Mutations in a nanobody against a Planctomycetaceae STAS domain-containing protein

The target was a STAS domain-containing protein from Planctomycetaceae.

Target sequence: MIQMTNNTKSIELTHQNGITILTPMGDTLSYRDIDVQREGMDINQQLKTAGTQVIIVDMSRSNYFGSLMIGVINSFGQTVKQRNGQMFLCGASDEMQSVLKIMKLESLWPHFPKLADALKVAKAWKADPK

Starting nanobody, numbered sequentially along the chain: QLQLVESGGGLVQPGGSLRLSCAASGFTFSIHIMAWVRQPHGKGLEYIATIFNFGGYSYYSDSVKGRFTISRDNAKNTLYLQMNSLKPEDTAMYYCARLDFYRGRAFAYKGQGTQVTVSS

All structures and binding effects here were computed, and none was measured experimentally.

Trial 1. With binder Phe54 to Tyr in place, the nanobody was predicted to bind about as well as the starting design, which remained the baseline. Phe54 lay against helical target residues Gln37, Leu68, Gly71 and Val72. Tyrosine kept Gly71 and Val72 but exchanged the others for Ser75, suggesting that either aromatic ring suited this patch.

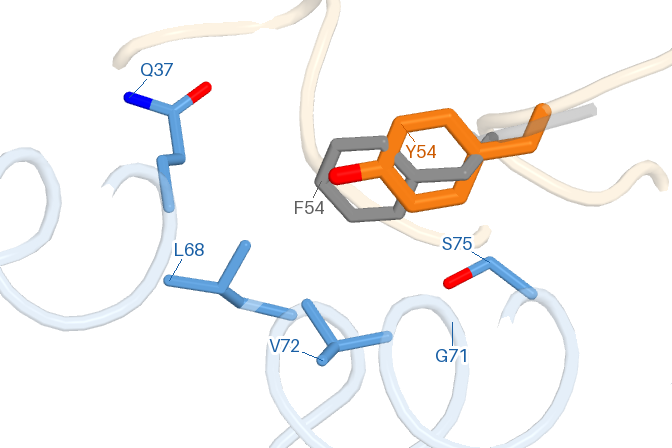
Binder Phe54 to Tyr, with the old side chain in gray, the new one in orange, and target Gln37, Leu68, Gly71, Val72 and Ser75 in blue. Throughout, dashed lines are the polar contacts of just the one model drawn; the text follows the consensus of the predictions, so the two can differ.

Trial 2. For the variant with Ile31 to Val and Arg105 to Trp, predicted affinity fell below the baseline. Binder Ile31 had touched target Asp33 and Leu68, while Arg105 formed a salt bridge with target Glu95. The variant could not be placed reliably, so valine's shorter reach and the missing charge were only possible explanations.

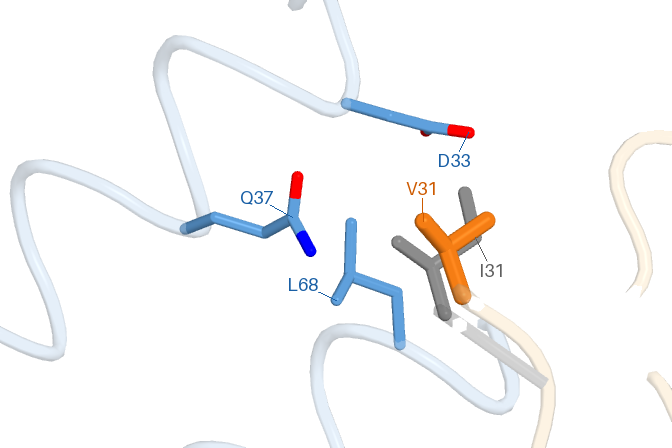
Binder Ile31 to Val beside target Asp33, Gln37 and Leu68.

Trial 3. The computed effect of Ile31 to Ser and Gly104 to Arg on affinity was detrimental. Serine removed the hydrocarbon that had met target Leu68, and arginine added bulk where glycine had only grazed target Glu95, Met96 and Val99. No dependable pose emerged, and either mutation could have contributed.

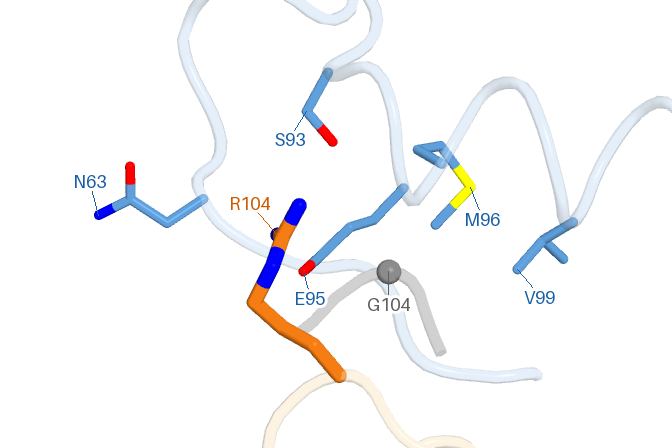
Binder Gly104 to Arg, overlaid on the baseline pose near target Glu95, Met96 and Val99.

Trial 4. Binding after Ile31 to Ser and Tyr57 to Asp was tentatively predicted to be reduced. Binder Tyr57 had rested against target Gln78, and Ile31 against target Asp33 and Leu68. Short polar replacements may have covered those surfaces poorly, though the modelled complex was too uncertain to show it.

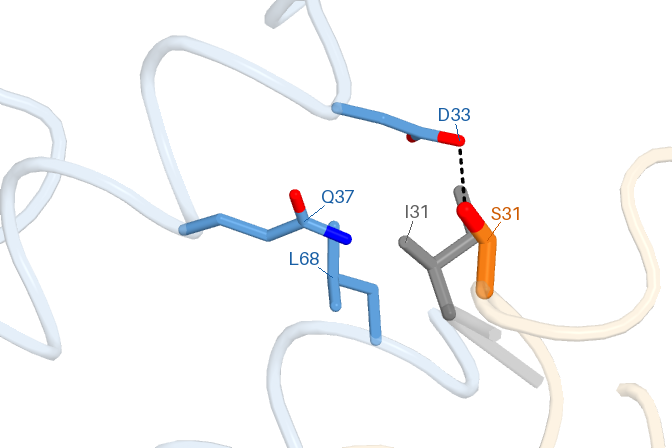
Binder Ile31 to Ser with target Asp33, Gln37 and Leu68.

Trial 5. The pair Asn53 to Tyr and Tyr57 to Ile underperformed the baseline by a wide margin in predicted binding. Binder Asn53 had lightly brushed target Ser67, Leu68 and Gly71, so a large ring might have crowded that helix. Isoleucine meanwhile removed the ring next to target Gln78. There was no trustworthy pose to check either idea against.

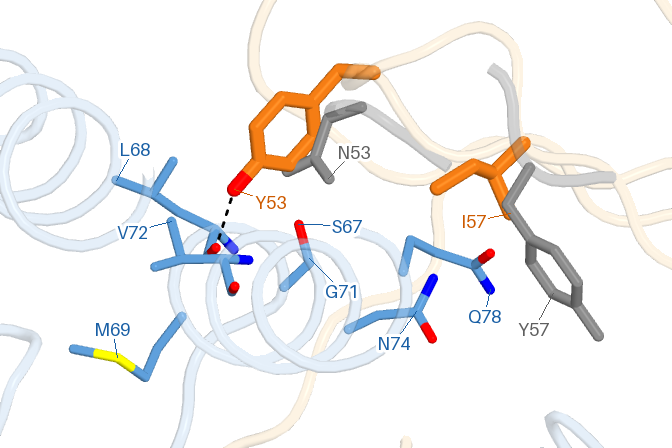
Binder Asn53 to Tyr and Tyr57 to Ile near target Ser67, Leu68, Gly71 and Gln78.

Trial 6. With Gly104 to Arg and Arg105 to Ser in place, the binder was expected to bind worse. This removed the arginine paired with target Glu95 and put one a position earlier in CDR3, the third binding loop. Nearby positive charge was apparently no substitute, although the new geometry remained unresolved.

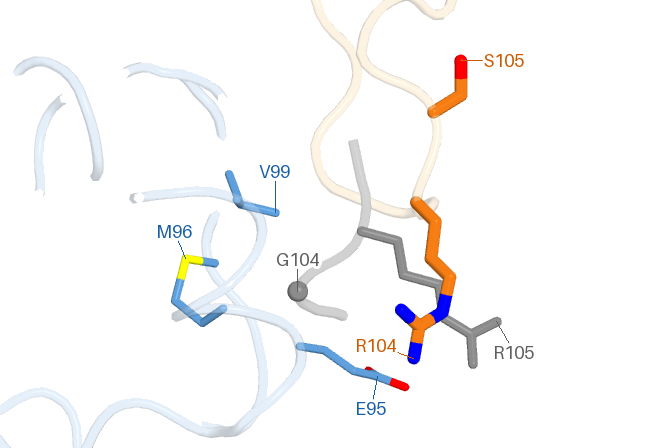
Binder Gly104 to Arg and Arg105 to Ser, overlaid on the baseline pose by target Glu95, Met96 and Val99.

Trial 7. For the Gly104 to Ser variant, modelled affinity dropped relative to the baseline. Binder Gly104 had made only marginal contact with target Glu95, Met96 and Val99, and the variant had no reliable placement. A penalty for such a small addition suggested that the loop needed glycine's compactness or backbone freedom.

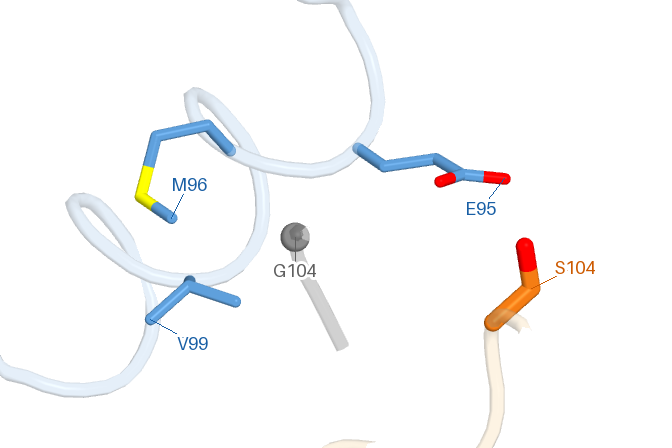
Binder Gly104 to Ser, overlaid on the baseline pose by target Glu95, Met96 and Val99.

Trial 8. The predicted effect of Phe54 to Gly and Arg105 to His on affinity was unfavorable. Glycine removed the ring covering target Leu68, Gly71 and Val72, while the shorter, mostly neutral histidine was a less likely partner for target Glu95. Both losses were plausible causes, but the new contacts could not be established.

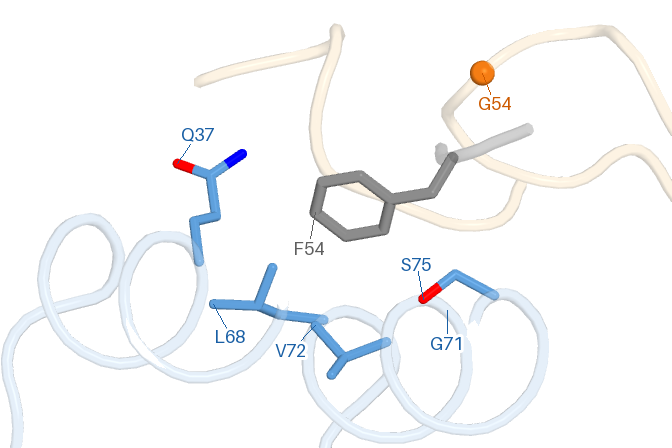
Binder Phe54 to Gly facing target Gln37, Leu68, Gly71 and Val72.

Trial 9. Binding after His32 to Tyr and Phe52 to Tyr was tentatively predicted to improve, and both mutations entered the baseline. Binder Tyr32 settled against target Ser67, which histidine had scarcely reached. Tyr52 kept the ring's contacts with target Asn74, Met103 and Leu105, adding Gly71 and a hydrogen bond to the Met103 backbone. Elsewhere, binder Leu99 met target Met103, while binder Arg105 lost its salt bridge to target Glu95, so that bridge appeared dispensable. Neither mutation could be credited alone.

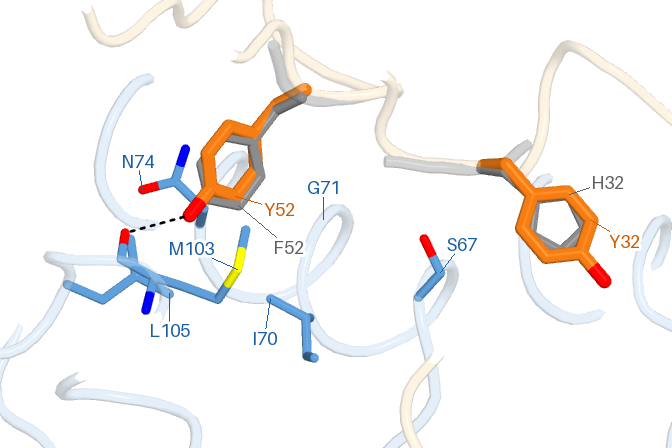
Binder His32 to Tyr and Phe52 to Tyr with target Ser67, Gly71, Asn74, Met103 and Leu105.

Trial 10. Ala106 to Val outperformed the baseline in predicted binding and was carried forward. Alanine at this CDR3 position had hardly reached target Ile102, whereas valine packed against it. The extra methyl groups probably closed a gap beside that hydrophobic helical residue.

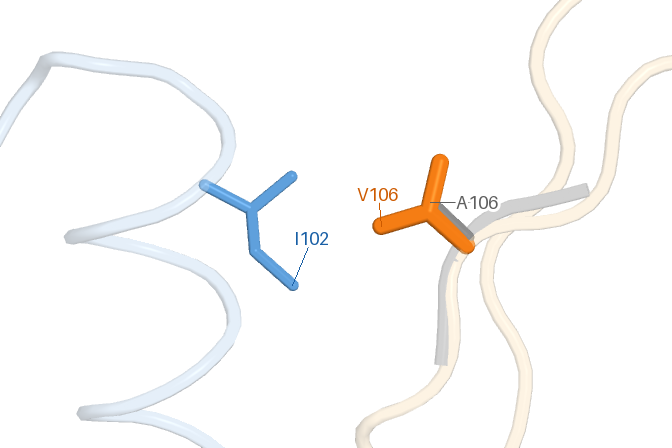
Binder Ala106 to Val next to target Ile102.

Trial 11. With Tyr52 to Ser and Gly104 to Asn in place, the binder was predicted to bind far worse. Serine removed the ring that had contacted target Asn74, Met103 and Leu105, and asparagine replaced a glycine that had already seemed sensitive. With both changed and no credible pose, their shares of the loss were unknown.

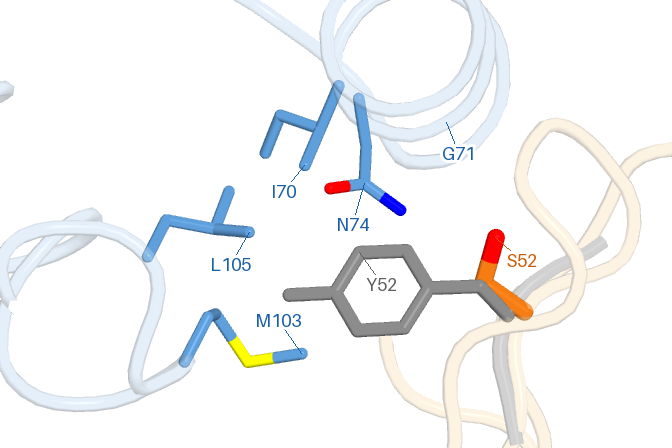
Binder Tyr52 to Ser, overlaid on the baseline pose near target Asn74, Met103 and Leu105.

Trial 12. For the variant with Ser30 to Gly and Tyr52 to Phe, computed affinity rose, making it the new baseline. Binder Ser30 had only skimmed target Gln37, and glycine made no consistent contact. The restored Phe52 kept target Asn74, Met103 and Leu105 and added Gly71. It lost the hydrogen bond to the target Met103 backbone, but binder Tyr59 gained one there. The hydroxyl at position 52 thus seemed unnecessary, though the gain belonged to the pair.

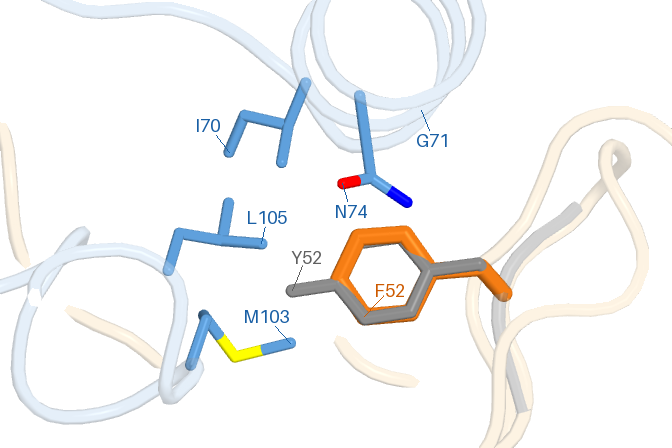
Binder Tyr52 to Phe among target Ile70, Gly71, Asn74, Met103 and Leu105.

Trial 13. The expected effect of Tyr57 to Leu on affinity was strongly detrimental. In this baseline, binder Tyr57 touched target Gln78 and Leu108 and hydrogen-bonded to the backbone of target Lys104. Leucine retained only Leu108, and the hydrogen bond from binder Asn53 to target Ser67 also disappeared. Hydrophobicity alone seemed insufficient where tyrosine's long ring and hydroxyl had linked a target helix and loop.

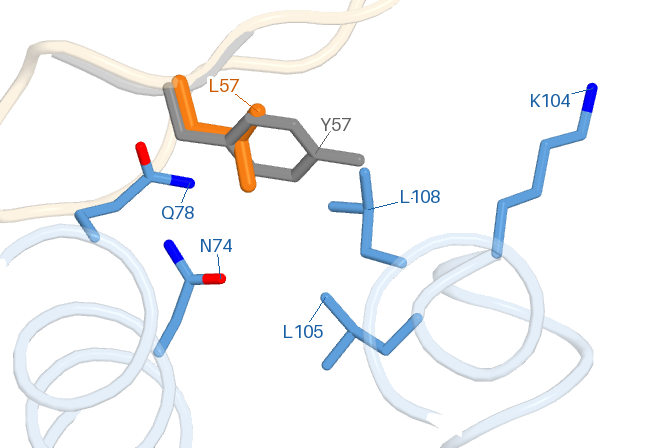
Binder Tyr57 to Leu with target Gln78, Lys104, Leu105 and Leu108.

Trial 14. Predicted binding after Tyr32 to Asn appeared essentially unchanged, and the baseline kept tyrosine. Packing against target Ser67 dwindled to a faint touch with the smaller amide. That contact probably contributed little in this background.

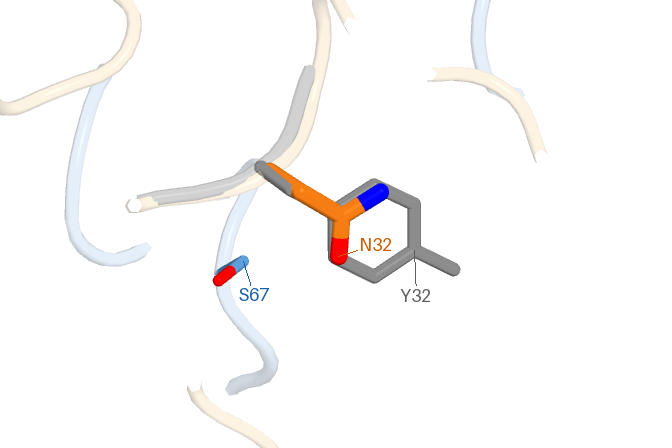
Binder Tyr32 to Asn beside target Ser67.

Trial 15. Asn53 to Gln ranked above the baseline in modelled binding and was kept. Both amides hydrogen-bonded to the backbone of target Ser67, so the local contacts did not explain the gain. Binder Tyr57 exchanged target Gln78 for Leu105, and binder Val106 lost target Val99. The longer side chain may have preserved the bond while letting the interface settle differently.

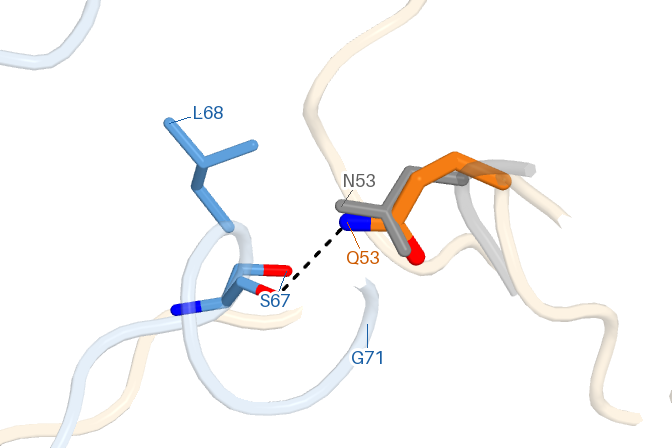
Binder Asn53 to Gln near target Ser67, Leu68 and Gly71.

Trial 16. With Phe101 to Arg in place, the binder was expected to bind much more weakly. This CDR3 ring had occupied a largely nonpolar patch formed by target Gly66, Ser67, Ile70, Val99 and Met103. In a shifted pose, Arg101 instead made a salt bridge with target Asp33 and backbone hydrogen bonds with target Ser67 and Leu68. Binder Ile31 lost target Asp33, Gln37 and Leu68. The new polar bonds apparently could not repay the lost packing.

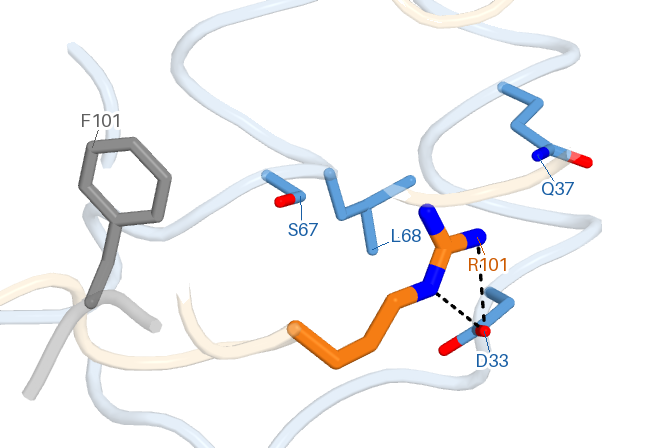
Binder Phe101 to Arg, with the old binder overlaid on the new pose, near target Asp33, Gln37, Ser67 and Leu68.

Trial 17. For the Gly104 to Arg variant, predicted affinity fell, and glycine stayed. Glycine had lightly touched target Tyr64, Glu95 and Val99, whereas arginine lay against Glu95 without forming a salt bridge. That contact did not explain the decline, but as with serine, a side chain may have disturbed the loop's shape.

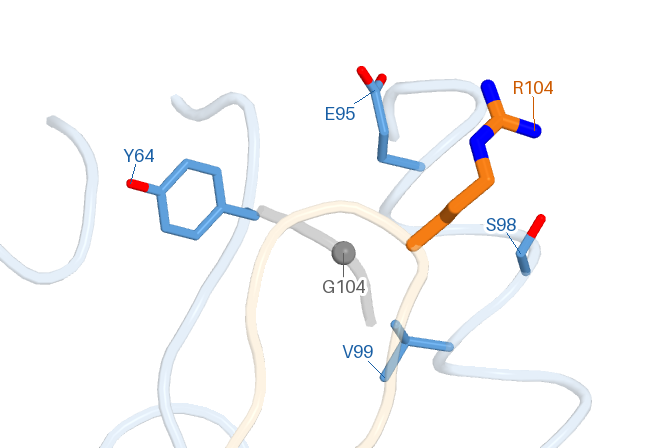
Binder Gly104 to Arg with target Tyr64, Glu95, Ser98 and Val99.

The best design overall came from trial 15 and was predicted to bind far better than the start, with a confidently modelled interface. It carried Ser30 to Gly, His32 to Tyr, Asn53 to Gln and Ala106 to Val, with position 52 back at phenylalanine.

Final sequence: QLQLVESGGGLVQPGGSLRLSCAASGFTFGIYIMAWVRQPHGKGLEYIATIFQFGGYSYYSDSVKGRFTISRDNAKNTLYLQMNSLKPEDTAMYYCARLDFYRGRVFAYKGQGTQVTVSS

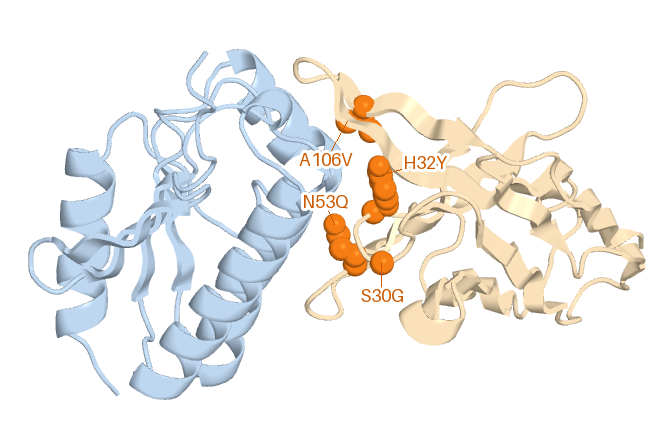
The final complex, with the target in pale blue, the binder in pale orange and side chains that differ from the start as orange spheres.

For this target, the predictions favored aromatic and aliphatic side chains over its hydrophobic helical surface. Binder Phe101, Phe52, Ile33 and Leu99 gathered around target Met103, and binder Val106 reached target Ile102 better than alanine did. Binder Ile31 covered target Leu68, while either phenylalanine or tyrosine at binder position 54 covered target Gly71 and Val72. Around that packing, the models favored hydrogen bonds to the target backbone, from binder Gln53 to Ser67, Tyr57 to Lys104 and Tyr59 to Met103. Binder position 32 tolerated tyrosine or asparagine.

The clearest binder changes to avoid, according to the predictions, were arginine at 101, leucine at 57 and replacement of Gly104. Shrinking Ile31, removing the rings at 52 or 54, and putting tyrosine at 53 also looked unfavorable, although those mutations were only tested alongside others.